The target is a response regulator from the Terrabacteria group, or possibly one domain of it.

Target sequence: MKSGDFAGVPRGRSVALVSDDLMFASQLQAAMRRARGSFALVVGDAVPQVTTLFVDLNTDPARRLELVATLRTQRPFLEIIGFCHHADRELRRRALALGATRVVNNGALQRVALRLAGVQIGETS

Starting nanobody, numbered sequentially along the chain: EVQLVESGGGLVQTGDSLRLSCAASGSRFPFLLMAWFRQAPGKQRELVARVNNKGSAKYADFAKVRFTISRDTAKQTVYLQMSSLRPEDTAVYYCAVFVGYLLYWGQGTQVTVSS

Structure prediction before any mutation:
Amino acid sequence: MKSGDFAGVPRGRSVALVSDDLMFASQLQAAMRRARGSFALVVGDAVPQVTTLFVDLNTDPARRLELVATLRTQRPFLEIIGFCHHADRELRRRALALGATRVVNNGALQRVALRLAGVQIGETS
Amino acid sequence: EVQLVESGGGLVQTGDSLRLSCAASGSRFPFLLMAWFRQAPGKQRELVARVNNKGSAKYADFAKVRFTISRDTAKQTVYLQMSSLRPEDTAVYYCAVFVGYLLYWGQGTQVTVSS
Repeated sequence: MKSGDFAGVPRGRSVALVSDDLMFASQLQAAMRRARGSFALVVGDAVPQVTTLFVDLNTDPARRLELVATLRTQRPFLEIIGFCHHADRELRRRALALGATRVVNNGALQRVALRLAGVQIGETS
Repeated sequence: EVQLVESGGGLVQTGDSLRLSCAASGSRFPFLLMAWFRQAPGKQRELVARVNNKGSAKYADFAKVRFTISRDTAKQTVYLQMSSLRPEDTAVYYCAVFVGYLLYWGQGTQVTVSS
């Protein structure tokens, strides 16, 4: 079980991020707090129990693809969302083959991440 | 809870040196990563340098030659030594720390470099 570092709220979506992009991490952390969900930035390989994992494939893709494959084996229902440059078609294809649920472009990442975390941004009825 | 106290900013002249400090407290867990970011007017916040709890540092390209990040683990304080300052280094400099899977930000300290 995880400590109370996740704001101590035992409900809602739980999201982890594997990335070195501290600005995006900070934005997602704030959004998850507003949505009363939980957030974990993962700097190494120790991914906590979460419902959704974002994996930054722009950096260290070989190691992070191995992580995707390992986690898919261990956690059949984990939603794994990779992100990379739109031109990296082979990387996208490989991530999906290894068990990513989706791979999104870097340009769409913020909108996709916040909507999947359950945070409404802008467009409402 | 986690508190960050930044100091050392100010107005300096081109070619001067300046040392920023950020003291972190309020966590029972180790601060695994400490970093400096900066944000110039009208620009996005960008990494300057970061240092992990083993003392390994990484720098943005613009900072590699002129800036040095260091930390004092006993004081949980991170420093940014800035040398040969230029007007383009003018920005608010922010301390950031990583602990317990979460990032925390300081309020920022202004650095202004006049020509």

All structures and binding effects here are computed, not measured.

## Y101D+L103I

We'd expect the Y101D+L103I mutant to bind far more weakly than its parent, the starting nanobody. Both changes fall in CDR3. In the parent, Y101 rests against the target's A40 and P48 and makes a backbone hydrogen bond with strand residue L41. L103 nestles among the target's L22, A25, S26 and L41, its backbone hydrogen-bonded to Q29. The mutant has no reliable pose, and this pairing can't tell us which change is responsible.

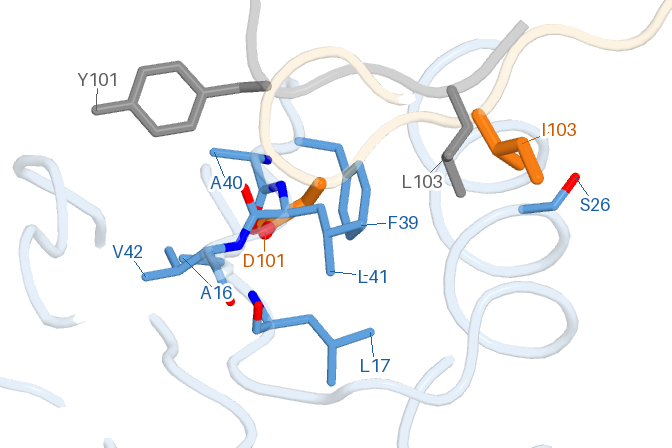
Y101D+L103I laid onto the parent's pose near S26, A40 and L41, with old side chains gray, new ones orange and target residues blue. These views use one predicted model apiece and draw its polar contacts as dashes; the text counts only contacts that most of the models share.

## Y101Q

The Y101Q mutant is predicted to lose affinity. Glutamine swaps a flat ring for a flexible, polar side chain, and no convincing pose emerges. The target's A40 and P48 are nonpolar, so they probably make better partners for the ring.

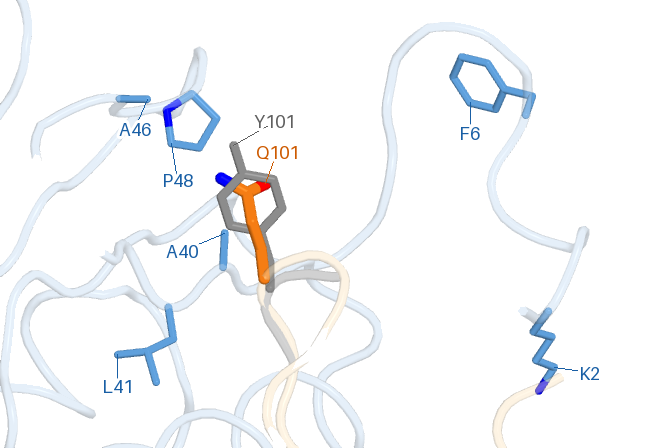
Y101Q with the target's A40, L41 and P48.

## G100L+Y101I

Checked in silico, G100L+Y101I looks like a major downgrade. The nanobody's G100 has no steady contact to lose, though leucine could restrict the loop's backbone, while isoleucine removes the ring next door. The mutant's placement is uncertain, and either change could be the cause.

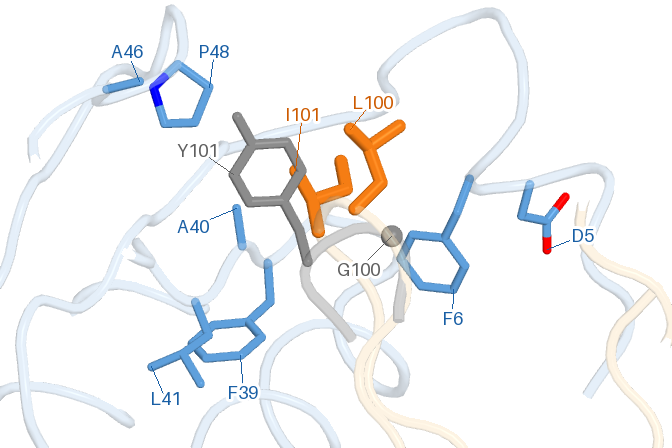
G100L+Y101I near the target's F39, A40, L41 and P48.

## R50H

Given R50H, predicted binding drops. R50, in CDR2, only grazes the target's D20, and the mutant finds no dependable pose. So faint a contact explains little, but shorter, mostly neutral histidine may give up a useful attraction to the aspartate.

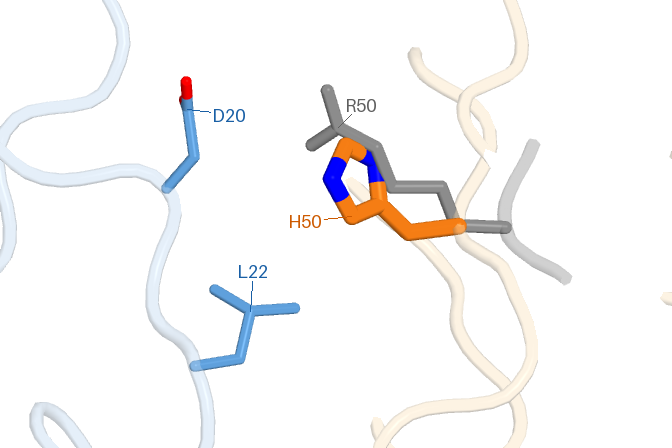
R50H beside the target's D20 and L22.

## Y101I

Bearing Y101I alone, the nanobody is predicted to bind much less strongly. Its pose is again unresolved, so this change does harm without G100L. Hydrophobicity is apparently not enough here: branched isoleucine can't offer the target's A40 and P48 a broad, flat face.

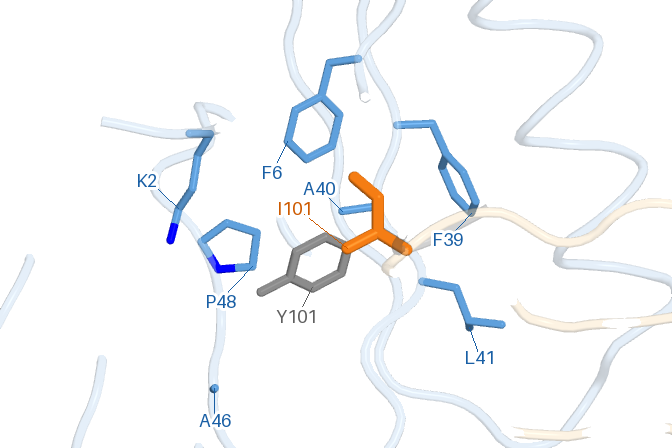
Y101I laid onto the parent's pose near the target's A40, L41 and P48.

## Y101K

For Y101K, we'd expect far weaker binding than the parent's. Lysine has reach, but it brings a floppy chain and a charge to the nonpolar patch at the target's A40 and P48. That is a likely mismatch, although no trustworthy pose is available to show it.

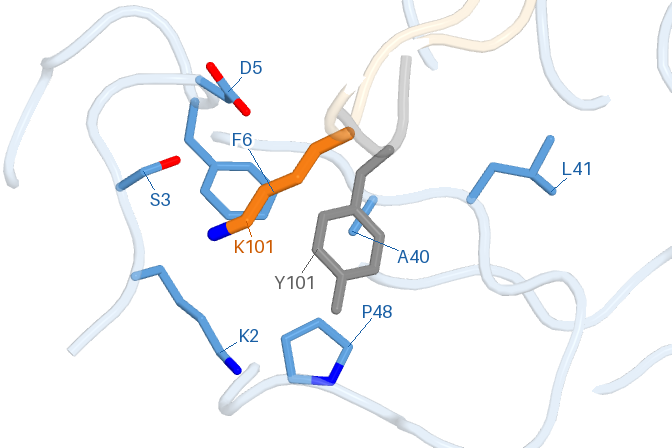
Y101K laid onto the parent's pose near the target's A40, L41 and P48.

## G100R

The G100R mutant should keep about the parent's affinity, by prediction. Neither glycine nor arginine touches the target consistently. The position evidently has room for a large side chain, but with no gain, the parent keeps G100.

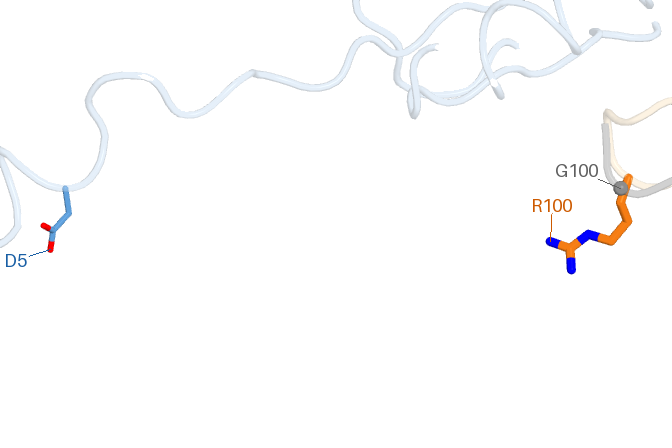
G100R with the target's D5.

## L103S

In silico, L103S looks like a steep step down. The parent's leucine fills the space between the target's helix (L22, A25, S26) and strand residue L41. Small, polar serine would presumably leave much of it empty, and the mutant doesn't settle into a clear pose.

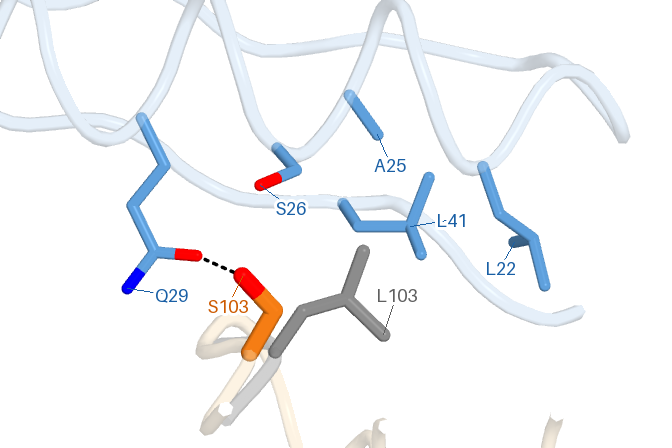
L103S among the target's L22, A25, S26, Q29 and L41.

## L103Y

With L103Y, computed binding falls sharply. Tyrosine adds bulk and a hydroxyl where leucine meets the target's L22 and L41. There is no firm pose to inspect, but the site may be too snug for a rigid ring.

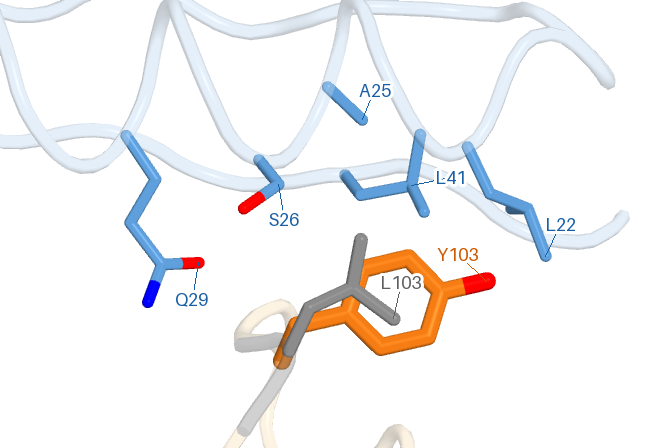
L103Y among the target's L22, A25, S26, Q29 and L41.

## L32E

Carrying L32E, the nanobody is predicted to bind more strongly. This CDR1 position makes no steady target contact as leucine or as glutamate, but the nanobody's Y101 now also touches the target's V42. The effect seems indirect, perhaps a shift in how the loops sit. L32E joins the parent.

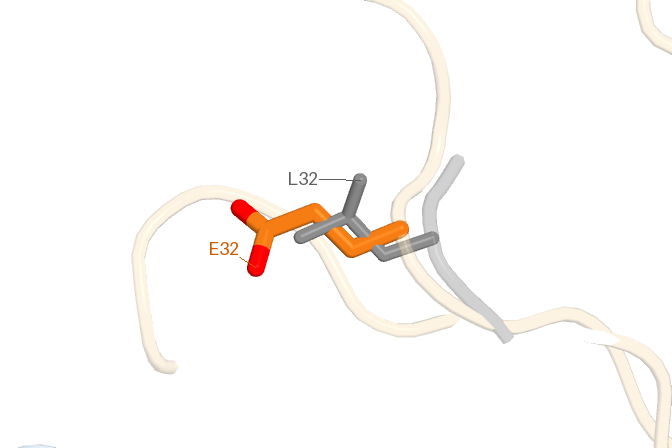
L32E, with no target residue close enough to be drawn.

## F29Y+L33I

We'd expect F29Y+L33I to bind more strongly than the L32E parent. Both changes are in CDR1. Position 29 has no lasting target contact with either ring, while position 33 trades leucine's packing against the target's L22 for isoleucine's light touch on V43. These contacts don't explain the gain, and neither change can be credited alone. Both are carried forward.

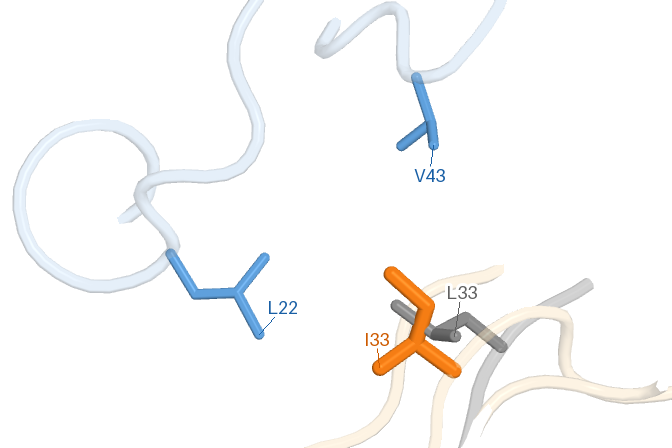
L33I with the target's L22 and V43.

## L103Q

The L103Q mutant is predicted to lose much of the new parent's affinity. Glutamine is close to leucine in size, but its amide would be costly to bury against the target's L22 and L41. No reliable pose emerges, and filling the space is probably only part of the job.

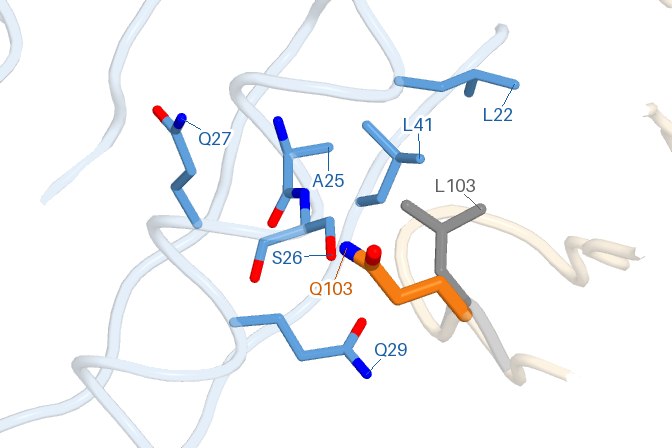
L103Q laid onto the parent's pose near the target's L22, S26, Q29 and L41.

## L103N

Checked computationally, L103N looks like a large downgrade. Asparagine roughly mimics leucine's branched outline, yet the mutant can't be placed with confidence. The likely lesson is that the target's L22, A25 and L41 want a nonpolar neighbor.

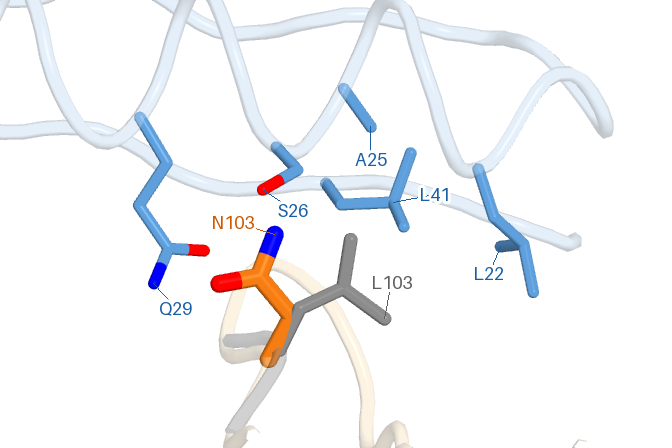
L103N laid onto the parent's pose near the target's L22, A25 and L41.

## L103F

Given L103F, modelled binding drops steeply. Phenylalanine still touches the target's L22 and L41 and keeps the backbone hydrogen bond to Q29, but loses A25 and S26. Elsewhere, the nanobody's R50 picks up L22 and Y101 lets go of V42. The ring seems to fit only by unsettling the surrounding interface.

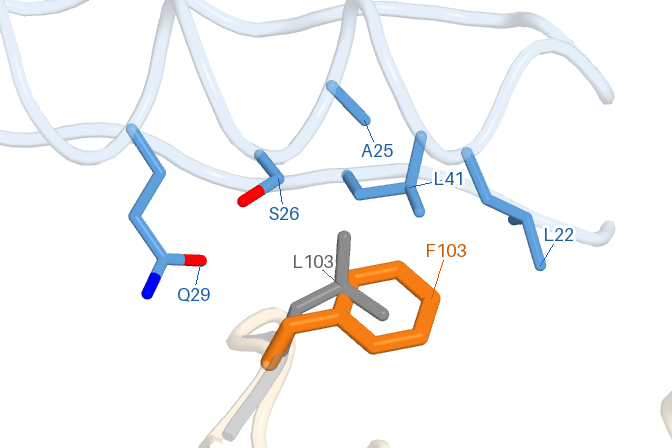
L103F among the target's L22, A25, S26, Q29 and L41.

## Y101I with the altered CDR1

Bearing Y101I, the current parent is predicted to bind far less strongly. Its Y101 covers the target's A40, V42 and P48, pairs with the L41 backbone, and hydrogen-bonds to the backbone of A46. With isoleucine the pose is uncertain once more, so the CDR1 changes don't make up for the missing tyrosine.

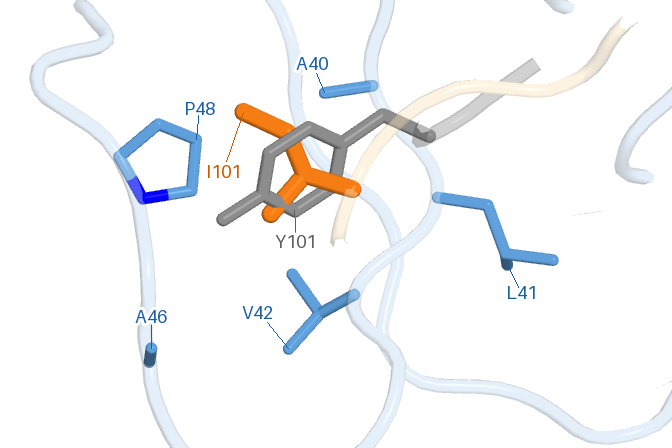
Y101I near the target's A40, L41, V42, A46 and P48.

## Y101F

For Y101F, we'd expect binding on par with the parent's. Phenylalanine keeps the packing on the target's A40, V42 and P48 and the backbone bond to L41, losing only the hydrogen bond to A46. This suggests that the ring does the work and the hydroxyl is optional. The parent keeps Y101.

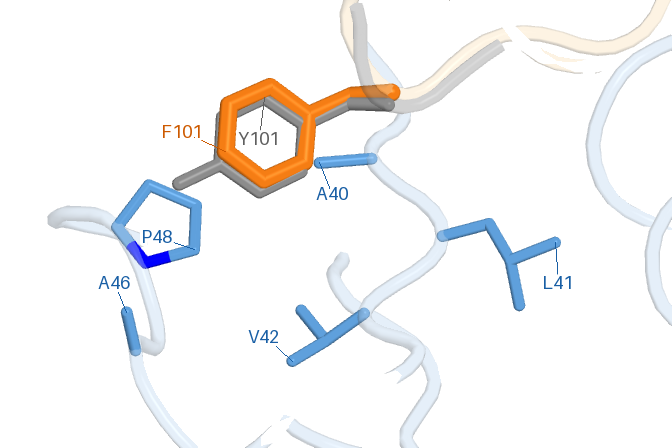
Y101F near the target's A40, L41, V42, A46 and P48.

## L103W

The L103W mutant is predicted to suffer a large loss of affinity. Tryptophan is bulkier still than phenylalanine or tyrosine, and no credible pose results. It probably overfills leucine's spot between the target's helix and L41.

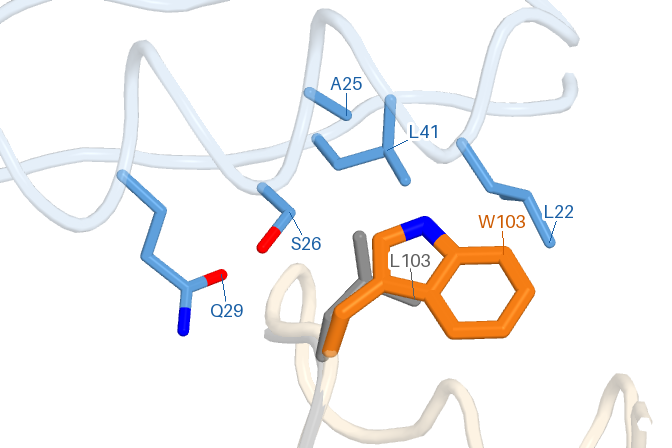
L103W laid onto the parent's pose near the target's L22, A25, S26 and L41.

## F98V

In silico, F98V looks like a major upgrade. At this CDR3 position, valine touches the same target residues as phenylalanine, L41 and V43. Around it, the nanobody's E32 now packs against V43 and R50 against D20, while L103 gives up A25 and L41. The smaller side chain may let the nanobody tilt, bringing CDR1 and CDR2 closer to the target. F98V is kept.

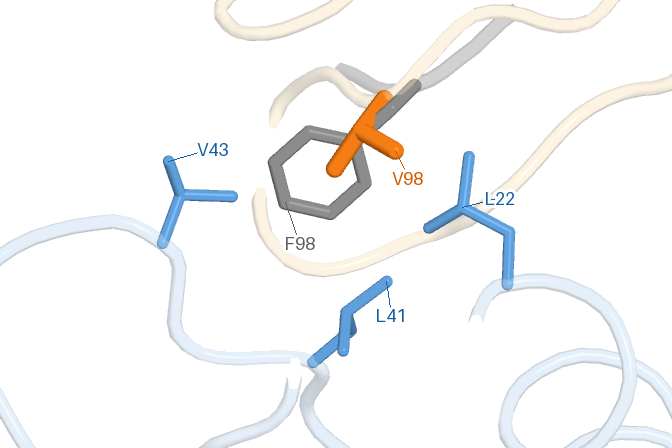
F98V with the target's L22, L41 and V43.

## What the target wants

The best design overall is F29Y+L32E+L33I+F98V. It has a confidently modelled interface and is predicted to bind far more strongly than the starting nanobody.

Final sequence: EVQLVESGGGLVQTGDSLRLSCAASGSRYPFEIMAWFRQAPGKQRELVARVNNKGSAKYADFAKVRFTISRDTAKQTVYLQMSSLRPEDTAVYYCAVVVGYLLYWGQGTQVTVSS

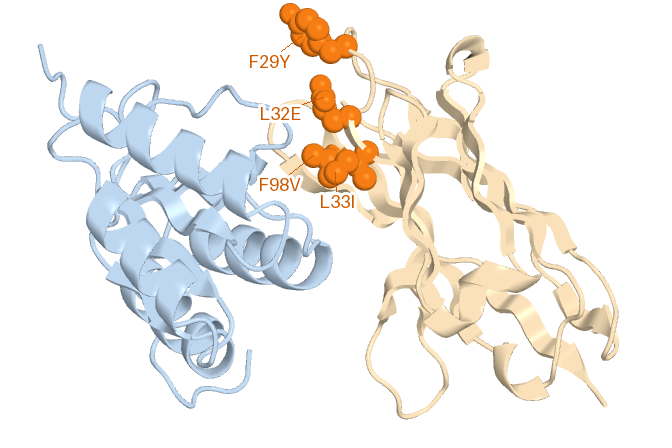
The whole final complex, with the target pale blue, the nanobody pale orange and side chains that differ from the start as orange spheres.

The predictions favor an interface built around CDR3. Position 101 wants an aromatic ring, tyrosine or phenylalanine, against the target's A40, V42 and P48, with its backbone paired to L41. Position 103 wants leucine, which ends up against the target's L22 and S26 with its backbone bonded to Q29. At 98, compact valine suits the target's L41 and V43 much better than phenylalanine does.

At the edges, the predictions favor keeping R50, which forms a salt bridge with the target's D20 in the final model. They also favor E32 and the Y29/I33 pair, with E32 and I33 both resting on the target's V43. The nanobody's F37, R45, L102 and W105 line the target's helix at L22, M23, S26 and Q29, but are never varied, so their preferences are unknown.

The changes to avoid, on these predictions, are histidine at 50, non-aromatic side chains at 101, and polar or aromatic replacements for leucine at 103.